Supplementary Note: Stepwise mutation of a nanobody against a DUF306 domain-containing protein

The surface covered by the binder combines short helical stretches, a strand edge and connecting loops. It belongs to a DUF306 domain-containing protein from Aeromonadaceae, and the sequence shown may be one domain of a longer protein.

Target sequence: MSFLQIELTQGNINQGHFYLQDCHHFFPAACLGGKNKSLAGVSVSVMFDGTGESVETDIDATKRLFRGARGQSKRFLSFFNCKAGDTIYIQQDVSGNYRVSTRKPQ

On this surface, the target's helical segments contribute Gln10, Gly11, Asn12, Asn14 and Gln15 on one side and Arg70, Gly71, Lys74 and Arg75 on another. A strand supplies Arg64 and Leu65, and loops add Thr9, His17, Tyr19, Asp60 and Lys63. Much of the patch is therefore basic, with Asp60 as an acidic exception and several polar, uncharged groups beside it.

The binder is a nanobody, a single antibody domain that usually recognizes its target through three loops, CDR1 to CDR3. Residues are numbered sequentially along each chain as shown, not by an antibody scheme.

Starting sequence: QVQLVQSGGGLVQAGGSLRLSCAASVRIDSLFAVGWYRQAPGKQRELVADIDSYGYTYYADSGKGRFTISRDNAKNTVYLQMNRLKPEDTAVYYCHADLDKDGKDQAWGQGTQVTVSS

Here is the predicted structure of the unmutated complex.
């Protein structure tokens, strides 16, 4: 199954930013929004391992971020005590939802 | 280098409010994250709240629902409004900023004492 792999920097940890490097190839085109909220695309559901949180959000394709997931992202990183150099994964499940995890998808 | 100058601490009775300010020597919206940590005696420094360059906020559970972070880009200043203060909020509060996307360069303010009396 395809997935995004993100090697964390200290900036990702501090800022709660997961940069979605291949977002144009990984997410449906309708979900890729513009630079501000008024240009948001169709939302996807993003679920976070550990904390069990979820968020409905599009992708800001200019910044390559989930537009509305900063809080969930920071709590996820804190829950797993992630450090710079650790790797996280994003995979779409069979229902079309996205899951963020610390374990490489099988 | 980037300087963060804090103001607004002090002594307040439980249930009261304080507003902390942090003025930066650069534009606030050029900082990749800016906000406050706090450290009580004998405890580890902990994040309280911050705001990123895009304006998205984060609040630690300890102050969630009571604290509000905001910024004024014209004054290069970020604010922490702390309401319904509890003795447990007593700590030195430090303004902090990430200066780059990777977090290699950071800046800290001088620290401001907040004391909440019962």
């Amino acid at each position: 199954m395809s997935f995004l792999q993100i090697e964390l920097t200290q900036g990702n940890i501090n800022q709660g930013h997961f940069y979605l490097q291949d977002c144009h190839h990984f997410f449906p085109a309708a979900c890729l929004g513009g630079k501000n909220k008024s240009l948001a695309g169709v939302s996807v559901s993003v679920m976070f391992d550990g904390t069990g949180e979820s968020v409905e959000t599009d992708i800001d394709a200019t910044k390559r971020l989930f537009r509305g997931a900063r809080g969930q992202s920071k709590r996820f990183l804190s829950f797993f005590n992630c450090k710079a150099g650790d790797t996280i994964y994003i995979q779409q499940d069979v229902s079309g939802n996205y899951r963020v995890s610390t374990r490489k998808p099988q | 280098q980037v300087q963060l100058v804090q103001s607004g601490g002090g002594l307040v009775q439980a249930g009261g409010s304080l507003r902390l300010s942090c003025a930066a020597s650069v534009r606030i919206d050029s900082l990749f994250a800016v906000g406050w940590y706090r450290q009580a005696p004998g405890k580890q420094r902990e994040l309280v709240a911050d705001i990123d360059s895009y304006g998205y906020t984060y609040y630690a559970d300890s102050g969630k629902g009571r604290f509000t972070i905001s910024r004024d880009n014209a004054k290069n200043t970020v604010y922490l409004q702390m309401n319904r203060l509890k003795p447990e909020d007593t700590a030195v509060y430090y303004c902090h900023a990430d200066l780059d996307k990777d977090g290699k360069d950071q800046a800290w303010g001088q620290g401001t004492q907040v004391t909440v009396s019962s």

The structures and binding changes described here are computed by a model; none of them is an experimental observation. The starting sequence has no confidently modelled pose, so its contacts cannot be described. Each trial is compared with the parent sequence, meaning the best design so far, and a mutation enters the parent only when the text says so.

Trial 1 combines I51V+S53D, both in CDR2. The pair is predicted to be beneficial and becomes the parent sequence. In the new model, binder Asp53 forms a salt bridge with target Lys63, while Val51 makes only slight contact with target Arg70. An acid facing a lysine is a plausible source of the gain, since serine carries no charge, but the two mutations are not separated.

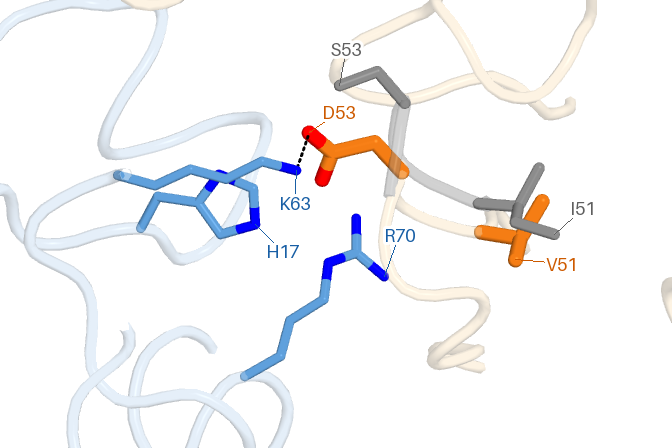
Close-up of I51V+S53D, with the old side chains in gray, the new ones in orange and target residues His17, Lys63 and Arg70 in blue. Here and below, any dashes link polar atoms that lie close in one sampled model; only those that persist from model to model count as bonds in the text.

Trial 2 tests T57N, also in CDR2. The predicted effect is neutral, and the parent sequence keeps Thr57. Either side chain only grazes target Arg70. The variant's model also gains a hydrogen bond from the backbone of binder Lys101 to target Gln15, yet this brings no predicted improvement. Exchanging one small polar side chain for another at the margin of the contact probably changes little.

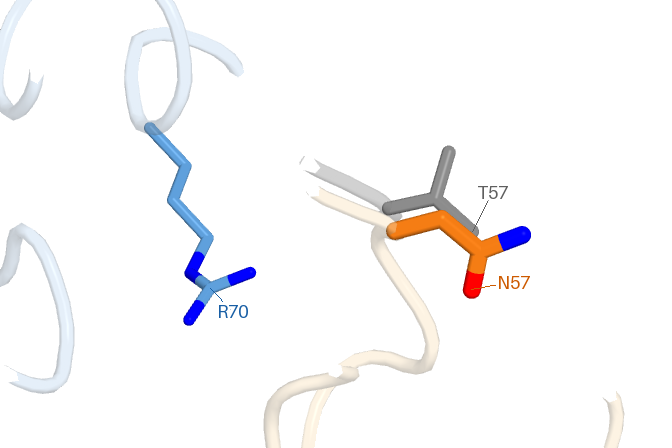
Close-up of T57N, with target residue Arg70 drawn.

Trial 3 places D102R in CDR3. In silico, the variant underperforms the parent sequence by a wide margin and is not carried forward. In the parent, Asp102 packs against target Thr9, and its backbone hydrogen-bonds to the backbone of target Gly11. With arginine, no confident pose remains. The loss of a negative charge may matter, although the contacts show no charged partner for Asp102.

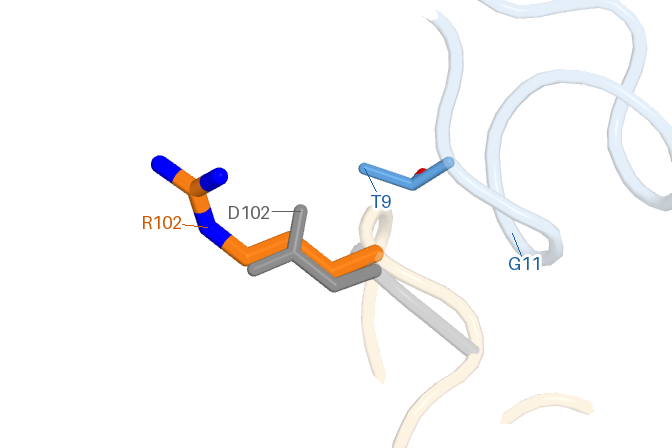
Close-up of D102R, laid onto the parent's pose, with target residues Thr9 and Gly11 drawn.

Trial 4 joins Y54A in CDR2 to D102S in CDR3. Predicted affinity is far lower, and the parent sequence stands. Tyr54 hydrogen-bonds to target Asp60 and packs over Asp60, Lys63 and Leu65; Asp102 makes the Thr9 and Gly11 contacts described above. Neither position has a confident placement in the variant. Alanine is too small and nonpolar to replace what tyrosine offers, but the trial cannot say which mutation causes the loss.

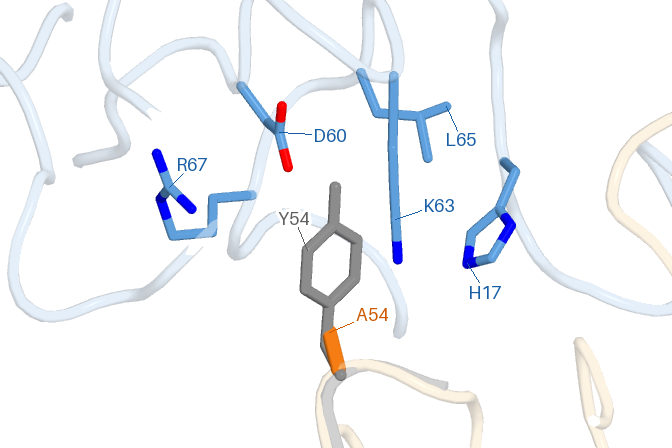
Close-up of Y54A, laid onto the parent's pose, with target residues His17, Asp60, Lys63, Leu65 and Arg67 drawn.

Trial 5 makes Y58F in CDR2. The variant outperforms the parent sequence in silico and replaces it. Both aromatic rings pack against target Gly71 and Lys74, so the main contact is kept. Tyrosine's hydroxyl has no recorded partner on the target, and removing it may avoid the cost of burying an unsatisfied polar group. The Lys101 backbone bond to target Gln15 also appears, but the same gain accompanied no improvement with T57N.

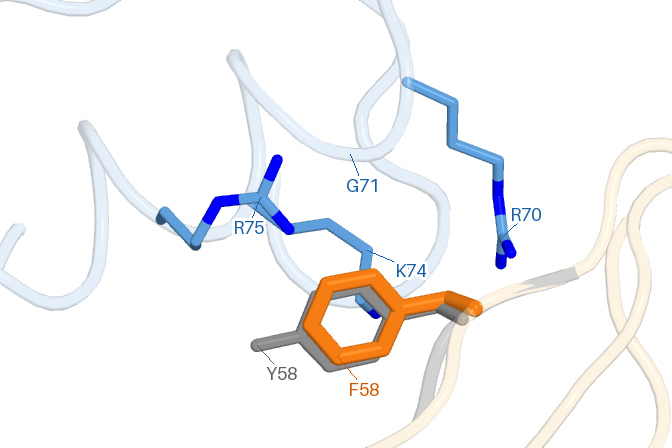
Close-up of Y58F, with target residues Arg70, Gly71, Lys74 and Arg75 drawn.

Trial 6 pairs D98E with K101A, both in CDR3. The combination is predicted to be strongly deleterious and is dropped. In the parent, Asp98 hydrogen-bonds to target Asn14 and Gln15 and packs against both, while Lys101 packs on target Tyr19 and uses its backbone to bond Gln15. The variant has no confident pose. Glutamate keeps the charge but is longer, and alanine removes most of the lysine side chain; either change could be responsible.

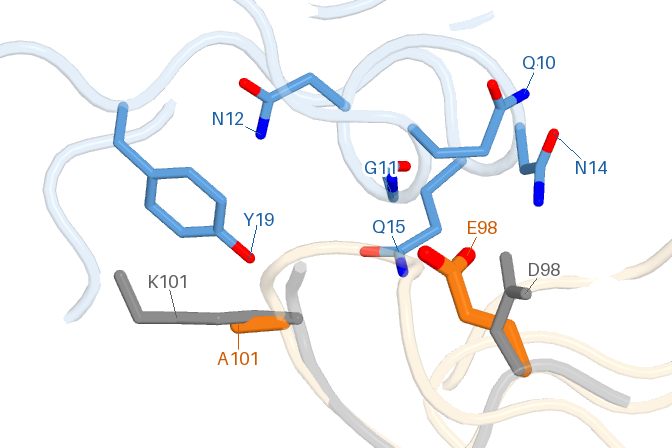
Close-up of D98E+K101A, laid onto the parent's pose, with target residues Gln10, Gly11, Asn12, Asn14, Gln15 and Tyr19 drawn.

Trial 7 returns to CDR2 with Y54Q. Its predicted effect is positive, and Gln54 enters the parent sequence. Glutamine retains the hydrogen bond to target Asp60 and the packing on Lys63, but gives up tyrosine's packing on Asp60 and Leu65. The Lys101 backbone bond to Gln15 is also absent from this model. A polar side chain suits the charged neighbors, yet the contacts are fewer and do not explain the gain.

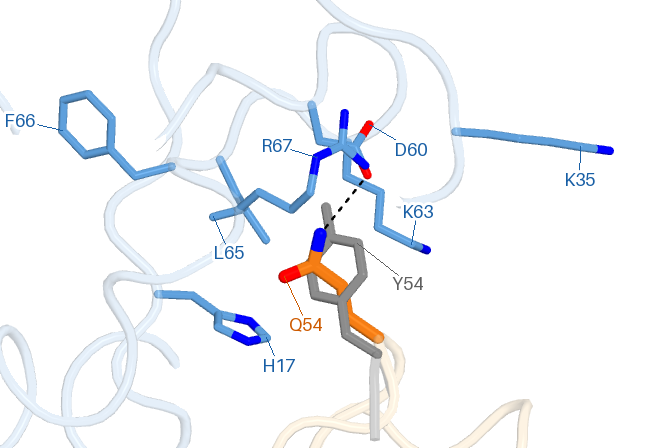
Close-up of Y54Q, with target residues His17, Lys35, Asp60, Lys63, Leu65, Phe66 and Arg67 drawn.

Trial 8 examines D98E alone. Predicted affinity falls sharply, and the parent sequence keeps Asp98. The aspartate's hydrogen bonds and packing with target Asn14 and Gln15 have no confident counterpart in the variant. Because the charge is unchanged, the likely problem is the extra length of glutamate. This single mutation is enough to produce a large predicted loss, so the earlier pair reveals little about K101A.

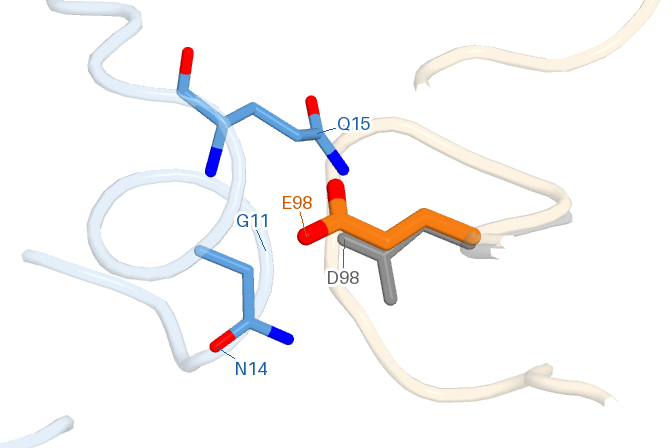
Close-up of D98E, laid onto the parent's pose, with target residues Gly11, Asn14 and Gln15 drawn.

Trial 9 combines D53I in CDR2 with K101F in CDR3. The pair is predicted to be highly deleterious, leaving the parent sequence as it was. Asp53 holds the salt bridge to target Lys63; Lys101 packs on target Tyr19 but also sits near Arg64, a like charge. Isoleucine cannot form a salt bridge, which offers one likely reason for the loss. Phenylalanine removes the charge repulsion, but its own effect remains hidden within the pair.

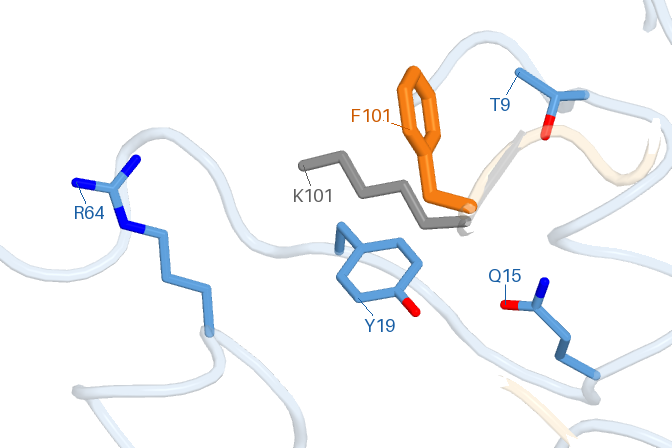
Close-up of K101F, with target residues Thr9, Gln15, Tyr19 and Arg64 drawn.

Trial 10 brings together V34M in CDR1 and Y56M in CDR2. Predicted affinity is higher, and both mutations join the parent sequence. Residue 34 has no steady target contact before or after. Tyr56 packs on target Arg67 and its side chain hydrogen-bonds to that residue's backbone; Met56 loses both interactions but keeps its own backbone bond to Arg70. Gln54 also loses its hydrogen bond to Asp60. The listed contacts therefore do not account for the gain, nor do they assign it to either methionine.

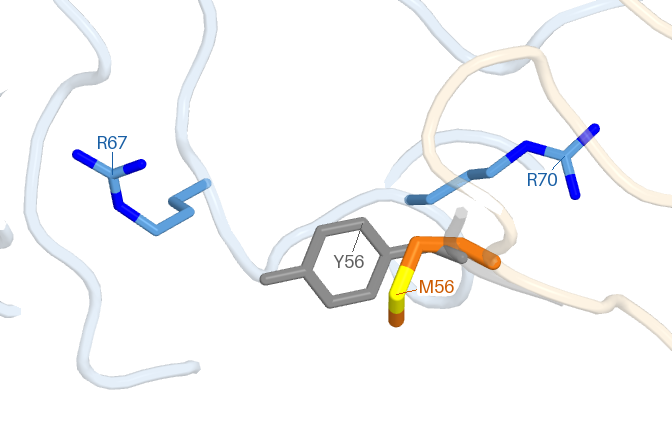
Close-up of Y56M, with target residues Arg67 and Arg70 drawn.

Trial 11 tests M56Y+K101F, restoring the earlier tyrosine in CDR2 while changing CDR3. The variant falls far behind the parent sequence in silico and is set aside. Met56 offers a backbone bond to target Arg70, and Lys101 again combines packing on Tyr19 with a backbone bond to Gln15. Neither is confidently placed in the variant. Tyr56 was accepted in earlier parents, so suspicion leans toward Phe101, whose bulky aromatic ring may fit poorly, but the pair does not prove it.

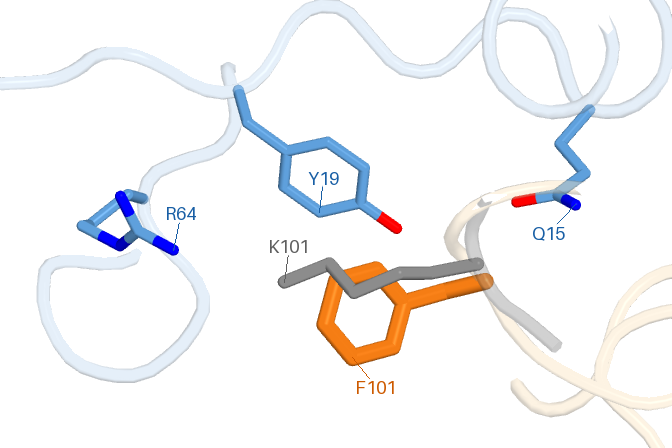
Close-up of K101F, laid onto the parent's pose, with target residues Gln15, Tyr19 and Arg64 drawn.

Trial 12 applies D53L+K101F. Its predicted effect is strongly negative, and the parent sequence is retained. The replaced residues are the partner of target Lys63 and the lysine that contacts Tyr19 and Gln15. Leucine, like isoleucine, lacks the charge needed for the salt bridge. The result agrees with the earlier D53I pair, but K101F is present in both and the contributions stay mixed.

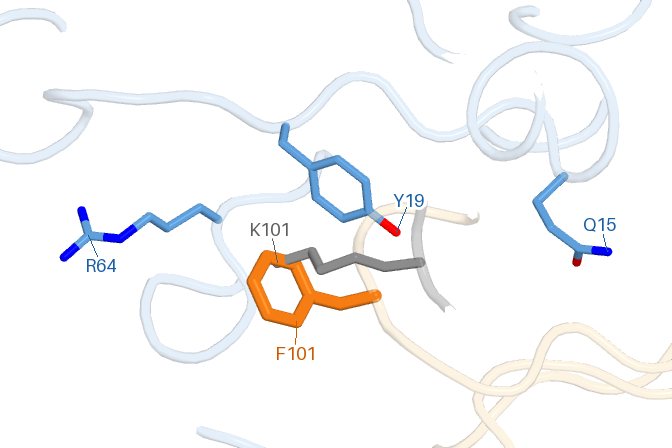
Close-up of K101F, with target residues Gln15, Tyr19 and Arg64 drawn.

Trial 13 couples D52E in CDR2 with G103V in CDR3. Predicted affinity is much lower, so neither mutation is kept. Asp52 hydrogen-bonds to target His17, packs on His17 and Arg70, and forms a salt bridge with Arg70. Gly103 lies lightly against Gln10, Gly11 and Gln15. Glutamate preserves the charge but adds length, while valine adds bulk where glycine has no side chain. Either could disturb the fit.

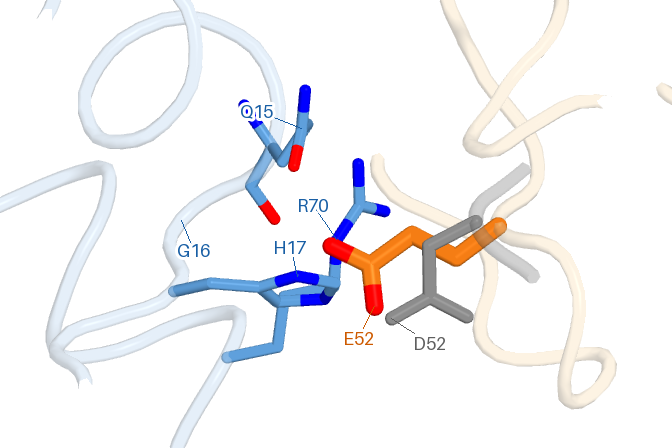
Close-up of D52E, laid onto the parent's pose, with target residues Gln15, Gly16, His17 and Arg70 drawn.

Trial 14 isolates D102S. The mutation is predicted to be severely deleterious, and Asp102 stays. Its packing on target Thr9 and backbone pairing with Gly11 are not confidently reproduced. Serine is polar but uncharged, so the outcome again fits a need for the acid, still without a visible charged partner. It also shows that D102S alone could account for the loss seen with Y54A.

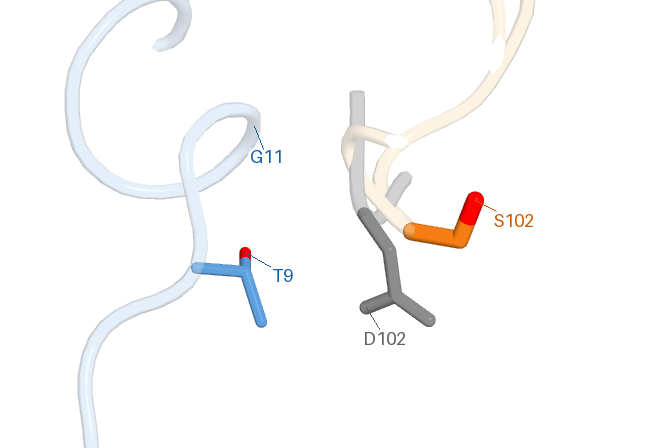
Close-up of D102S, laid onto the parent's pose, with target residues Thr9 and Gly11 drawn.

Trial 15 combines D53H with D102N. The pair greatly underperforms the parent sequence in silico and is rejected. It removes the acid facing target Lys63 and the one beside Thr9 and Gly11. Asparagine is close to aspartate in size, so lost charge is a more likely difference than lost volume at position 102. Histidine also cannot supply the negative charge at position 53.

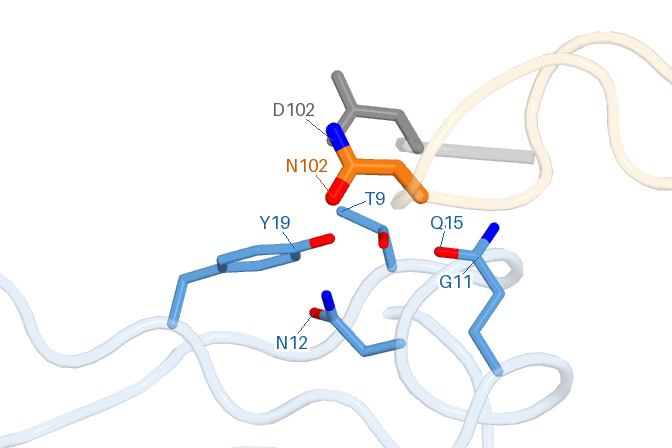
Close-up of D102N, laid onto the parent's pose, with target residues Thr9, Gly11, Asn12, Gln15 and Tyr19 drawn.

Trial 16 introduces D50V+D53P, both in CDR2. Predicted affinity drops steeply, and the parent sequence remains unchanged. Asp50 forms salt bridges with target Arg70 and Lys74, and Asp53 pairs with Lys63. Valine and proline can make neither type of interaction, so the loss of two acids facing a basic surface is a reasonable explanation, though their shares are unknown.

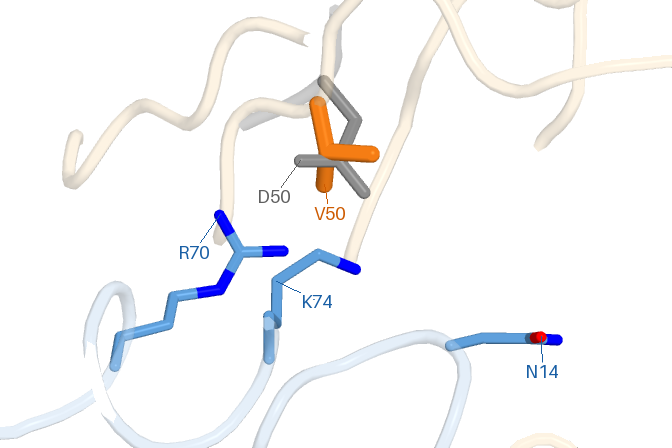
Close-up of D50V, laid onto the parent's pose, with target residues Asn14, Arg70 and Lys74 drawn.

The best design is thus the parent left by trial 10, carrying V34M, I51V, S53D, Y54Q, Y56M and Y58F. Its predicted affinity is far higher than that of the starting sequence, and its modelled interface is moderately confident.

Final sequence: QVQLVQSGGGLVQAGGSLRLSCAASVRIDSLFAMGWYRQAPGKQRELVADVDDQGMTFYADSGKGRFTISRDNAKNTVYLQMNRLKPEDTAVYYCHADLDKDGKDQAWGQGTQVTVSS

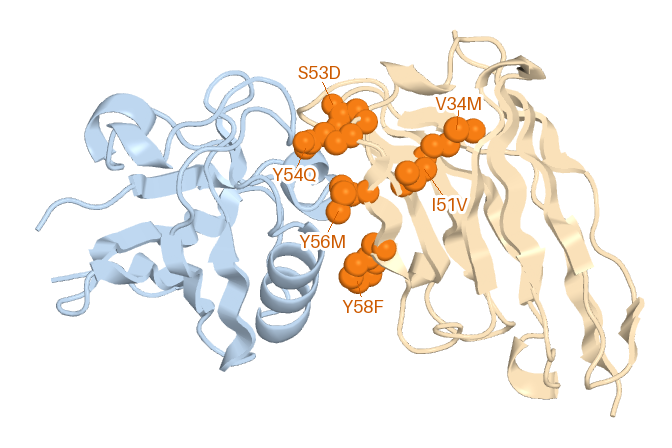
The whole final complex, with the target in pale blue, the binder in pale orange and the side chains that differ from the start as orange spheres.

Taken together, the predictions favor a binder that presents short acidic side chains to this target's basic patch. In CDR2, Asp50 faces Arg70 and Lys74, Asp52 faces Arg70 and His17, and Asp53 faces Lys63. Every replacement of these acids coincides with a large predicted loss, but always alongside another mutation, so their individual importance is likely rather than isolated. Position 58 favors a flat aromatic ring against Gly71 and Lys74, with phenylalanine preferred to tyrosine. Position 54 favors glutamine over tyrosine; alanine was tried only beside a damaging partner. Met56 came in with Met34, and the source of their shared benefit is unresolved.

In CDR3, the clearest requirements are Asp98, where even glutamate is predicted to fail, and Asp102, where arginine and serine each fail alone. Lys101 is best left in place, since alanine and phenylalanine appear only in losing pairs, and valine at Gly103 carries similar doubt. The predictions advise against removing or lengthening the acids that meet this surface, and against judging a mutation by its number of contacts alone.